# Side-chain replacements in a minibinder against a recombinase family protein

Target, a recombinase family protein: MTDYARPLLLGYARRDLYLSDRHIDDLKCEFEAFAKLEGFAMGSVYLEDPDTAPATFEALVASVNRCQITAVVLPSLRHLALVGKPAAVQVQFERVTGARIVLHKVAP

Starting binder: SRRLLRELERRYRVLRRELGADDPRAVERLRRAVREVRRVIDRGAADDAIEGAYFMALMLIAIAEDKLRQSEAARSGLGFPRAFLRRR

Here is the predicted structure of the unmutated complex.
């Protein structure tokens, strides 16, 4: 735990599951509200594009490691499906980074 | 699959060359992880075992590539803004 500073929370989601930039803005607002409620400061939300997957997930892993992040929020595990089977991706992510994936459902 | 393994091996060889002197422990971790992917594929292991080994190696490679990128930026001394570099 940091010296009473709120730990940083990062987010991850698939861009292609949202209809518009407004929906992405709503996702970010919901993640920020969730972070505040759970005692985190909200950082970047990593948005994966299908054409270049899993490049954004790789960047997330690197950031989690570099910044000693303890948690990452996703709307649901289905958002990992561009990387691989969501449960398998989660297991290895948590093992490699030491961070936890937490879920906060945000439509869709 | 063997195509994904060949790509991991290519990325590993670059990292070994570029980081071997600076971070030999990270390179050894990478070597073991990539070797494990090759081992499970060659033995015809179950898909879950292959996926687990693959994701482990992929994540370790991503971490090491980030270290290399940071090291190269520091050596260059250019200090270009992040947004400027993204356009490349």
């Amino acid at each position: 735990m940091t010296d009473y500073a709120r730990p940083l929370l990062l987010g991850y989601a698939r861009r292609d599951l949202y209809l518009s930039d407004r929906h992405i803005d709503d996702l970010k607002c919901e993640f920020e509200a969730f972070a505040k409620l759970e005692g985190f400061a909200m950082g970047s939300v990593y948005l994966e594009d299908p054409d270049t997957a899993p490049a954004t997930f790789e960047a997330l892993v690197a950031s989690v490691n570099r910044c000693q992040i303890t948690a990452v929020v996703l709307p649901s595990l289905r958002h990992l499906a561009l990387v691989g089977k969501p449960a398998a991706v989660q297991v290895q992510f948590e093992r490699v980074t030491g961070a936890r994936i937490v879920l906060h459902k945000v439509a869709p | 699959s063997r195509r994904l393994l060949r790509e991991l091996e290519r990325r590993y060889r670059v990292l070994r060359r570029e980081l071997g002197a600076d971070d030999p422990r990270a390179v050894e971790r990478l070597r073991r992880a990539v070797r494990e992917v090759r081992r499970v594929i060659d033995r015809g292991a179950a898909d879950d075992a292959i996926e687990g080994a693959y994701f482990m190696a992929l994540m370790l490679i991503a971490i090491a590539e980030d270290k290399l990128r940071q090291s190269e930026a520091a050596r260059s001394g250019l200090g270009f803004p992040r947004a400027f570099l993204r356009r490349r």

All structures and binding outcomes here were computed predictions, not measurements.

Trial 1. Asp66Val was predicted to perform far worse than the starting design, which served as the reference (the best design so far). Asp66, on binder helix 3, had rested against target Ala62 and formed a salt bridge with target Arg66. With valine, the binder could not be placed reliably on the target, probably because a neutral side chain cannot pair with arginine's charge. Aspartate stayed.

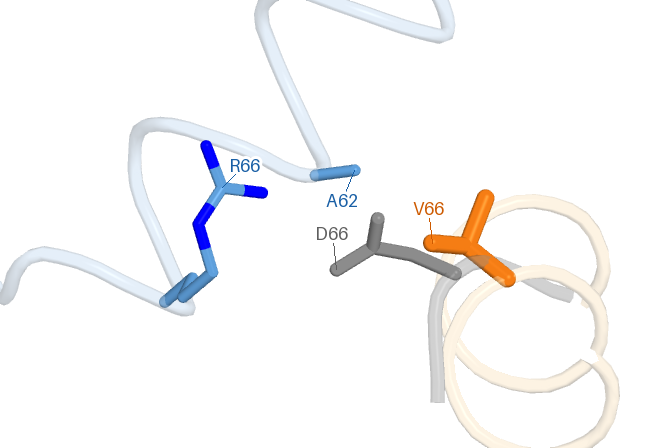
Asp66Val beside target Ala62 and Arg66, with the old side chain gray, the new one orange and target residues blue. In every panel, a dashed line is a polar contact in that particular model; only those that persist from model to model count as bonds in the text.

Trial 2. Arg11Leu made the binder stick far less tightly in the prediction. Arg11 had reached from binder helix 1 to form a salt bridge with target Glu58. Leucine offered that carboxylate no positive partner, which may explain why no dependable binding arrangement emerged. The replacement was dropped.

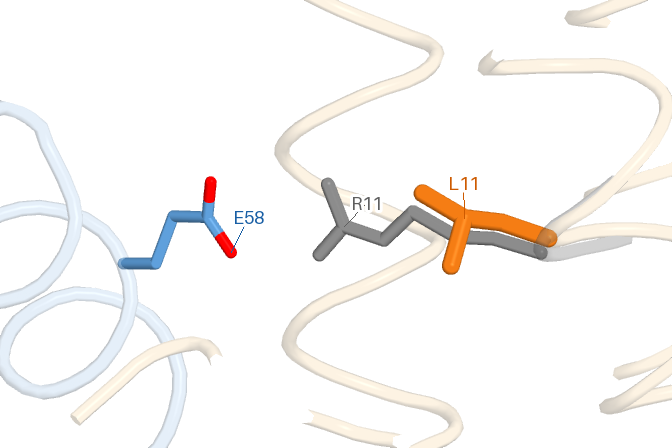
Arg11Leu near target Glu58, with the variant laid onto the reference pose.

Trial 3. With Met59Trp, predicted binding weakened greatly relative to the reference. Met59, on binder helix 3, had nestled among target Phe57, Val61, Gln92, Phe93 and Val96, a mostly hydrophobic patch formed by helices. Methionine can bend to fit such a space, whereas the rigid tryptophan ring was probably too large. The modelled complex became uncertain, and methionine stayed.

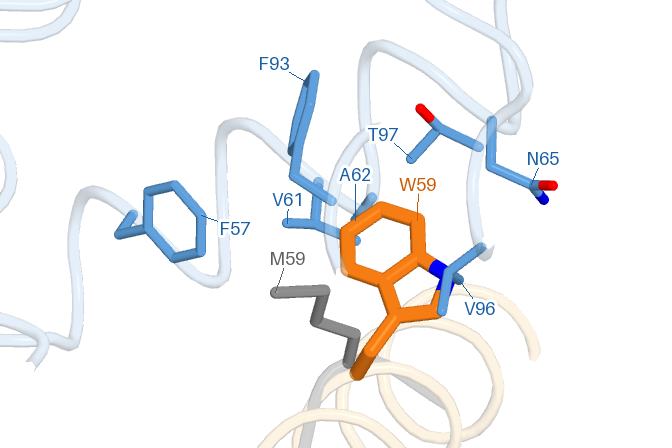
Met59Trp laid onto the reference pose, among target Phe57, Val61, Ala62, Asn65, Phe93, Val96 and Thr97.

Trial 4. Glu65Asp was expected to lower affinity sharply. Glu65, on binder helix 3, had sat close to the like charge of target Glu58. Aspartate kept that charge on a shorter side chain and gave no trustworthy pose. The contacts did not settle why, though aspartate's lower helix propensity may have contributed. The reference stood.

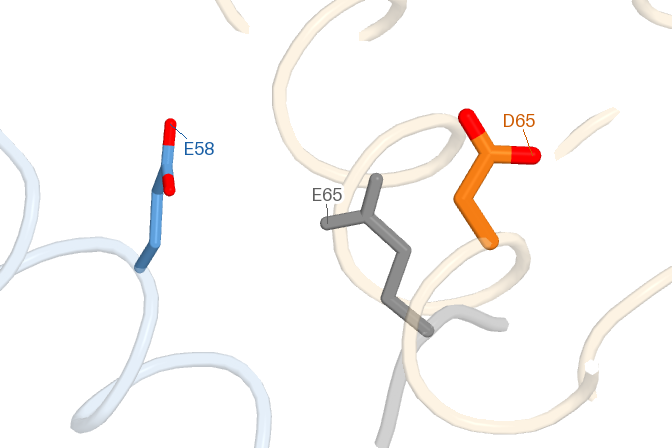
Glu65Asp beside target Glu58.

Trial 5. Ile63Ser fell far short of the reference in predicted binding. Ile63, on binder helix 3, had lain against target Val61 and Asn65. Small, polar serine presumably left the valine's hydrophobic surface uncovered, and the binder's placement became doubtful. Isoleucine was retained.

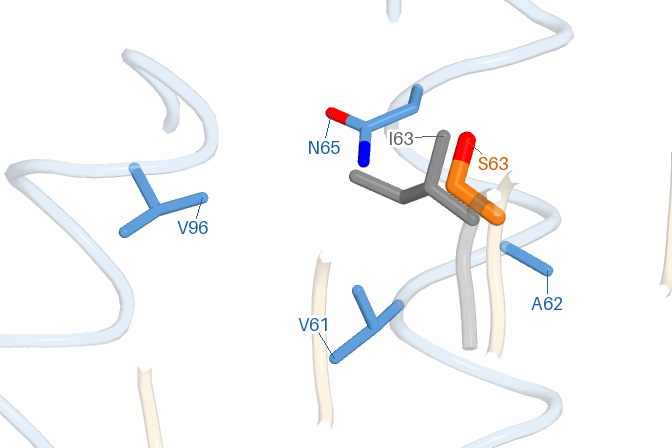
Ile63Ser with target Val61, Ala62, Asn65 and Val96.

Trial 6. Phe55Ile was predicted to make the binder hold on far more tightly. Phe55, on binder helix 3, had spread across target Val83, Gly84, Ala88, Val89 and Gln92. Isoleucine touched only Val89 and Gln92, while binder Glu51 gained a hydrogen bond to the backbone of target Lys85. The compact side chain may have let the helix settle better beside the loop carrying that lysine, despite touching less. This variant became the reference.

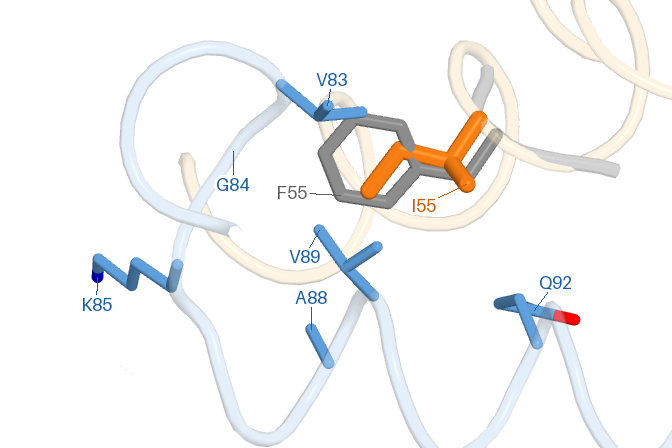
Phe55Ile with target Val83, Gly84, Lys85, Ala88, Val89 and Gln92.

Trial 7. With Asp48Trp, computed binding was much weaker than for the new reference. Asp48, on binder helix 3, had formed a salt bridge with target Lys85, whereas tryptophan found no lasting partner. Binder Ile55 picked up a contact with target Ala88, apparently too little to make up for the lost charge pair. Aspartate stayed.

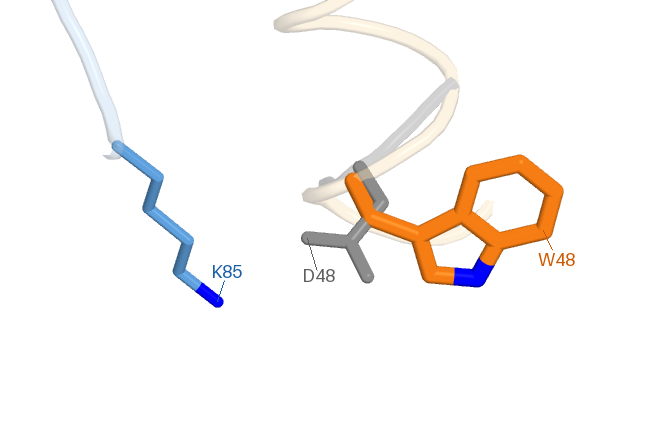
Asp48Trp near target Lys85.

Trial 8. Leu58Ile was expected to raise affinity. At this position on binder helix 3, both side chains leaned on target Pro54 and Glu58, and elsewhere binder Asp48 gained packing against target Lys85. The two isomers differ in where they branch, so a better fit of shape was a plausible cause. The replacement joined Phe55Ile in the reference.

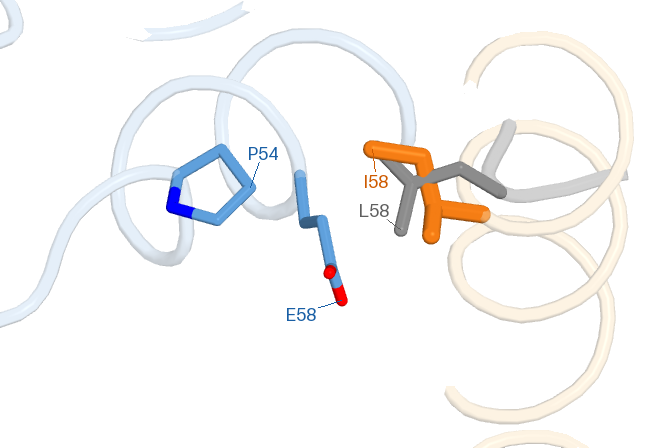
Leu58Ile beside target Pro54 and Glu58.

Trial 9. Gly52Ser roughly matched the reference in predicted binding. Gly52, on binder helix 3, had made a hydrogen bond through its backbone to target Gln92. Serine kept it and added another through its side chain. Such a bond often just replaces one to water, which could explain the lack of benefit. Glycine was kept.

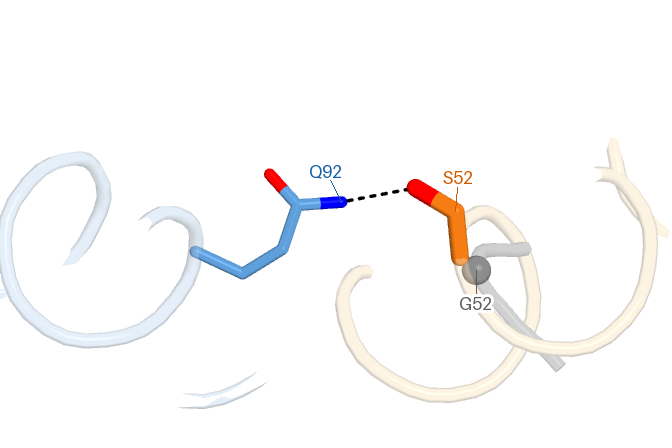
Gly52Ser beside target Gln92.

Trial 10. Glu51Asp left the modelled binder sticking about as tightly as before. Glu51, on binder helix 3, had touched target Gly84 and hydrogen-bonded to the backbone of target Lys85. The shorter aspartate made no persistent contact, suggesting that these loop interactions contributed little overall. The reference was unchanged.

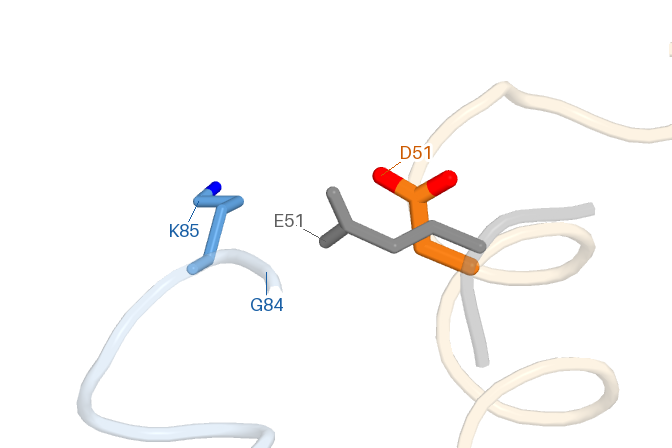
Glu51Asp near target Gly84 and Lys85.

Trial 11. With Leu30Val, predicted binding improved relative to the reference. Position 30 lay on binder helix 2, where neither residue consistently touched the target. Binder Asp48 lost its packing against target Lys85 but kept the salt bridge. The contacts did not explain the gain, although a shift in how the binder's own helices fitted together was possible. The replacement was carried forward with the earlier two.

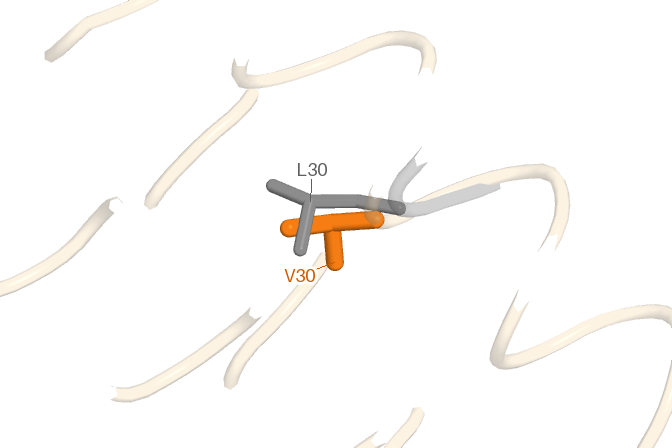
Leu30Val, with no target residue close enough to be drawn.

Trial 12. Glu51Asp, now made in the reference containing Val30, was expected to leave affinity about the same. Here binder Glu51 had rested on both target Gly84 and Lys85 and bonded to the lysine's backbone. Aspartate again gave up those contacts without evident cost, a reminder that a visible interaction need not be an important one. Glutamate stayed.

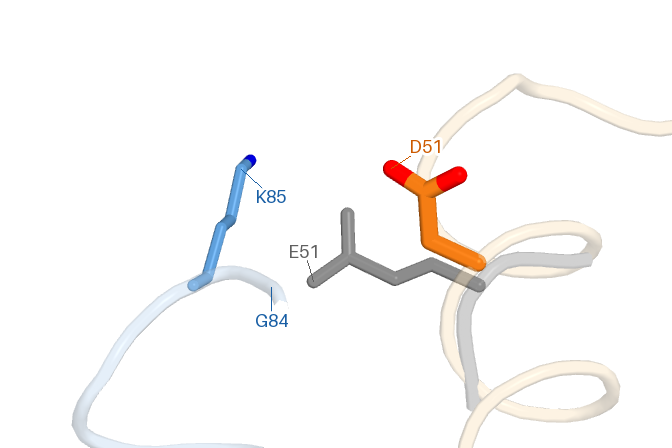
Glu51Asp in the Val30 binder, near target Gly84 and Lys85.

Trial 13. Gln70Met was predicted to perform on a par with the reference. At this position on binder helix 3, both residues lay against target Arg66. They are similar in length, so the contact seemed not to depend on glutamine's polar amide. The replacement was not adopted.

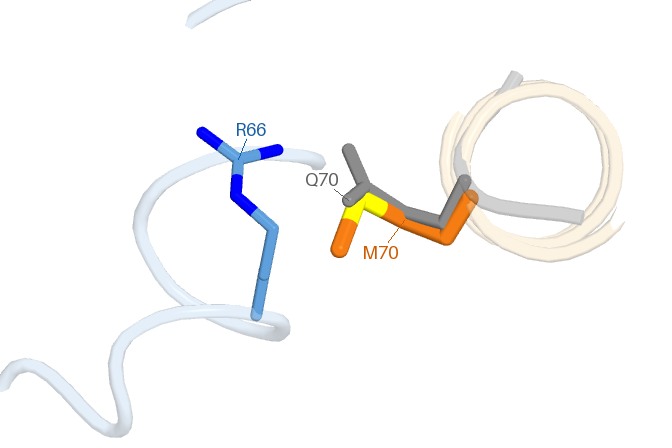
Gln70Met beside target Arg66.

Trial 14. Ile58Tyr loosened the binder's predicted grip. Isoleucine had touched only target Pro54 in this reference, while tyrosine instead met target Phe57 and Glu58, hydrogen-bonding to the latter. Binder Ile55 gained contact with target Ala88, and binder Met56 with target Gln92 and Arg95. However, binder Glu51 left target Gly84, and binder Gly52 lost its backbone bond to target Gln92. The large ring may have nudged the helix into a poorer position. Isoleucine stayed.

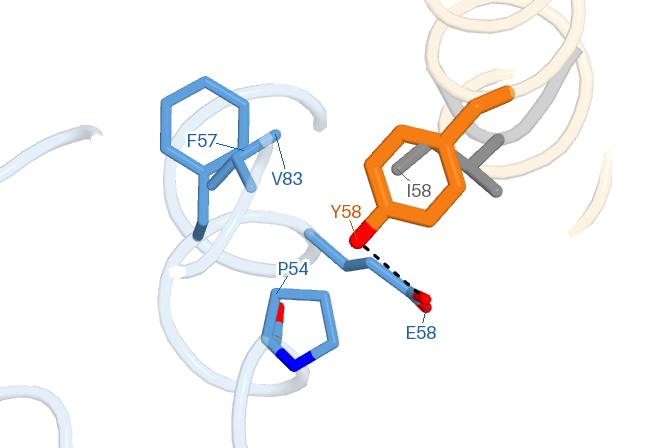
Ile58Tyr with target Pro54, Phe57, Glu58 and Val83.

Trial 15. With Ile58Thr, computed binding dropped far below that of the reference. Threonine lost the contact with target Pro54 and made no stable substitute, and the backbone bond from binder Gly52 to target Gln92 disappeared. Threonine branches like isoleucine but is smaller and polar, suggesting that this position also needed enough hydrophobic bulk. The variant was set aside.

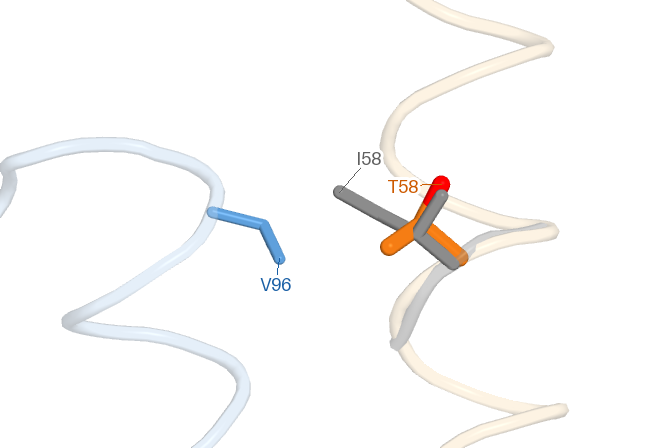
Ile58Thr with target Val96, the old binder laid onto the new pose.

Trial 16. Met56Tyr was not expected to alter affinity appreciably. Met56, on binder helix 3, had touched target Val96, and tyrosine also reached target Gln92 and Arg95. Binder Gly52 again lost its backbone bond to target Gln92. The gain and loss may have cancelled, or neither mattered much. Methionine was kept.

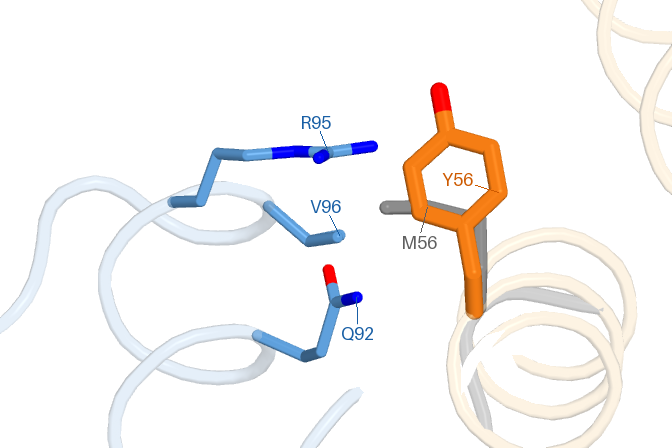
Met56Tyr with target Gln92, Arg95 and Val96.

Trial 17. Ile55Tyr underperformed the reference by a wide margin in predicted binding. Binder Ile55 had fitted against target Val89 and Gln92, but tyrosine yielded no reliable pose. Phenylalanine had also fared much worse than isoleucine here, so an aromatic ring probably fitted poorly beside the target loop. The reference stood.

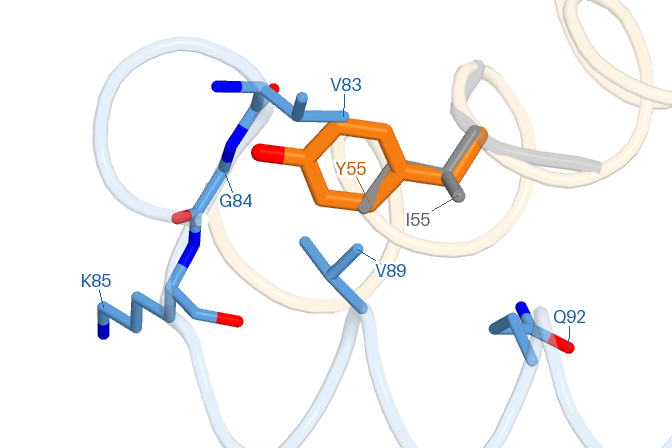
Ile55Tyr laid onto the reference pose, with target Val83, Gly84, Lys85, Val89 and Gln92.

The best design overall was that of trial 11, combining Leu30Val, Phe55Ile and Leu58Ile. It was predicted to bind far better than the starting design, and its interface was modelled with confidence.

Final binder: SRRLLRELERRYRVLRRELGADDPRAVERVRRAVREVRRVIDRGAADDAIEGAYIMAIMLIAIAEDKLRQSEAARSGLGFPRAFLRRR

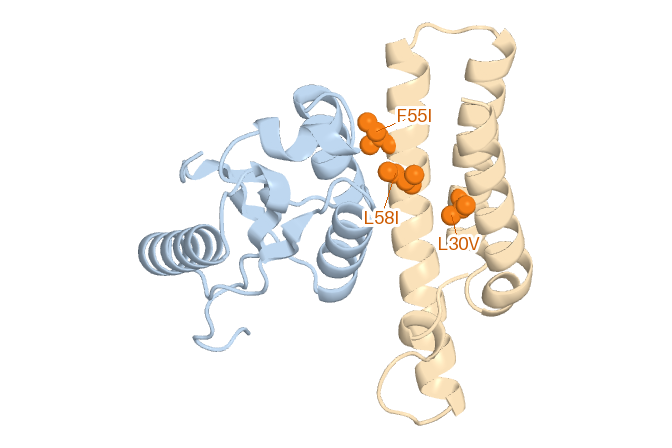
The whole final complex, with the target pale blue, the binder pale orange and the side chains that differ from the start as orange spheres.

For this target, the predictions favored a binder helix with medium-sized hydrophobic side chains along one face. Flexible Met59 sat in the patch around target Phe57, Val61, Phe93 and Val96. Isoleucines surrounded it, with binder position 55 against target Val89 and Gln92, position 58 against target Pro54, and position 63 against target Val61 and Asn65.

Around that core, the predictions favored complementary charges: binder Arg11 for target Glu58, binder Asp48 for target Lys85, and binder Asp66 for target Arg66. Away from the interface, valine was preferred to leucine at binder position 30. Binder positions 51, 52, 56 and 70 each tolerated the one alternative tried.

The predictions argued against aromatic rings at binder positions 55, 58 and 59, small polar residues at 58 and 63, aspartate at 65, and hydrophobic replacements for the salt-bridging residues. Overall, they favored suitable size and charge over simply touching more of the target.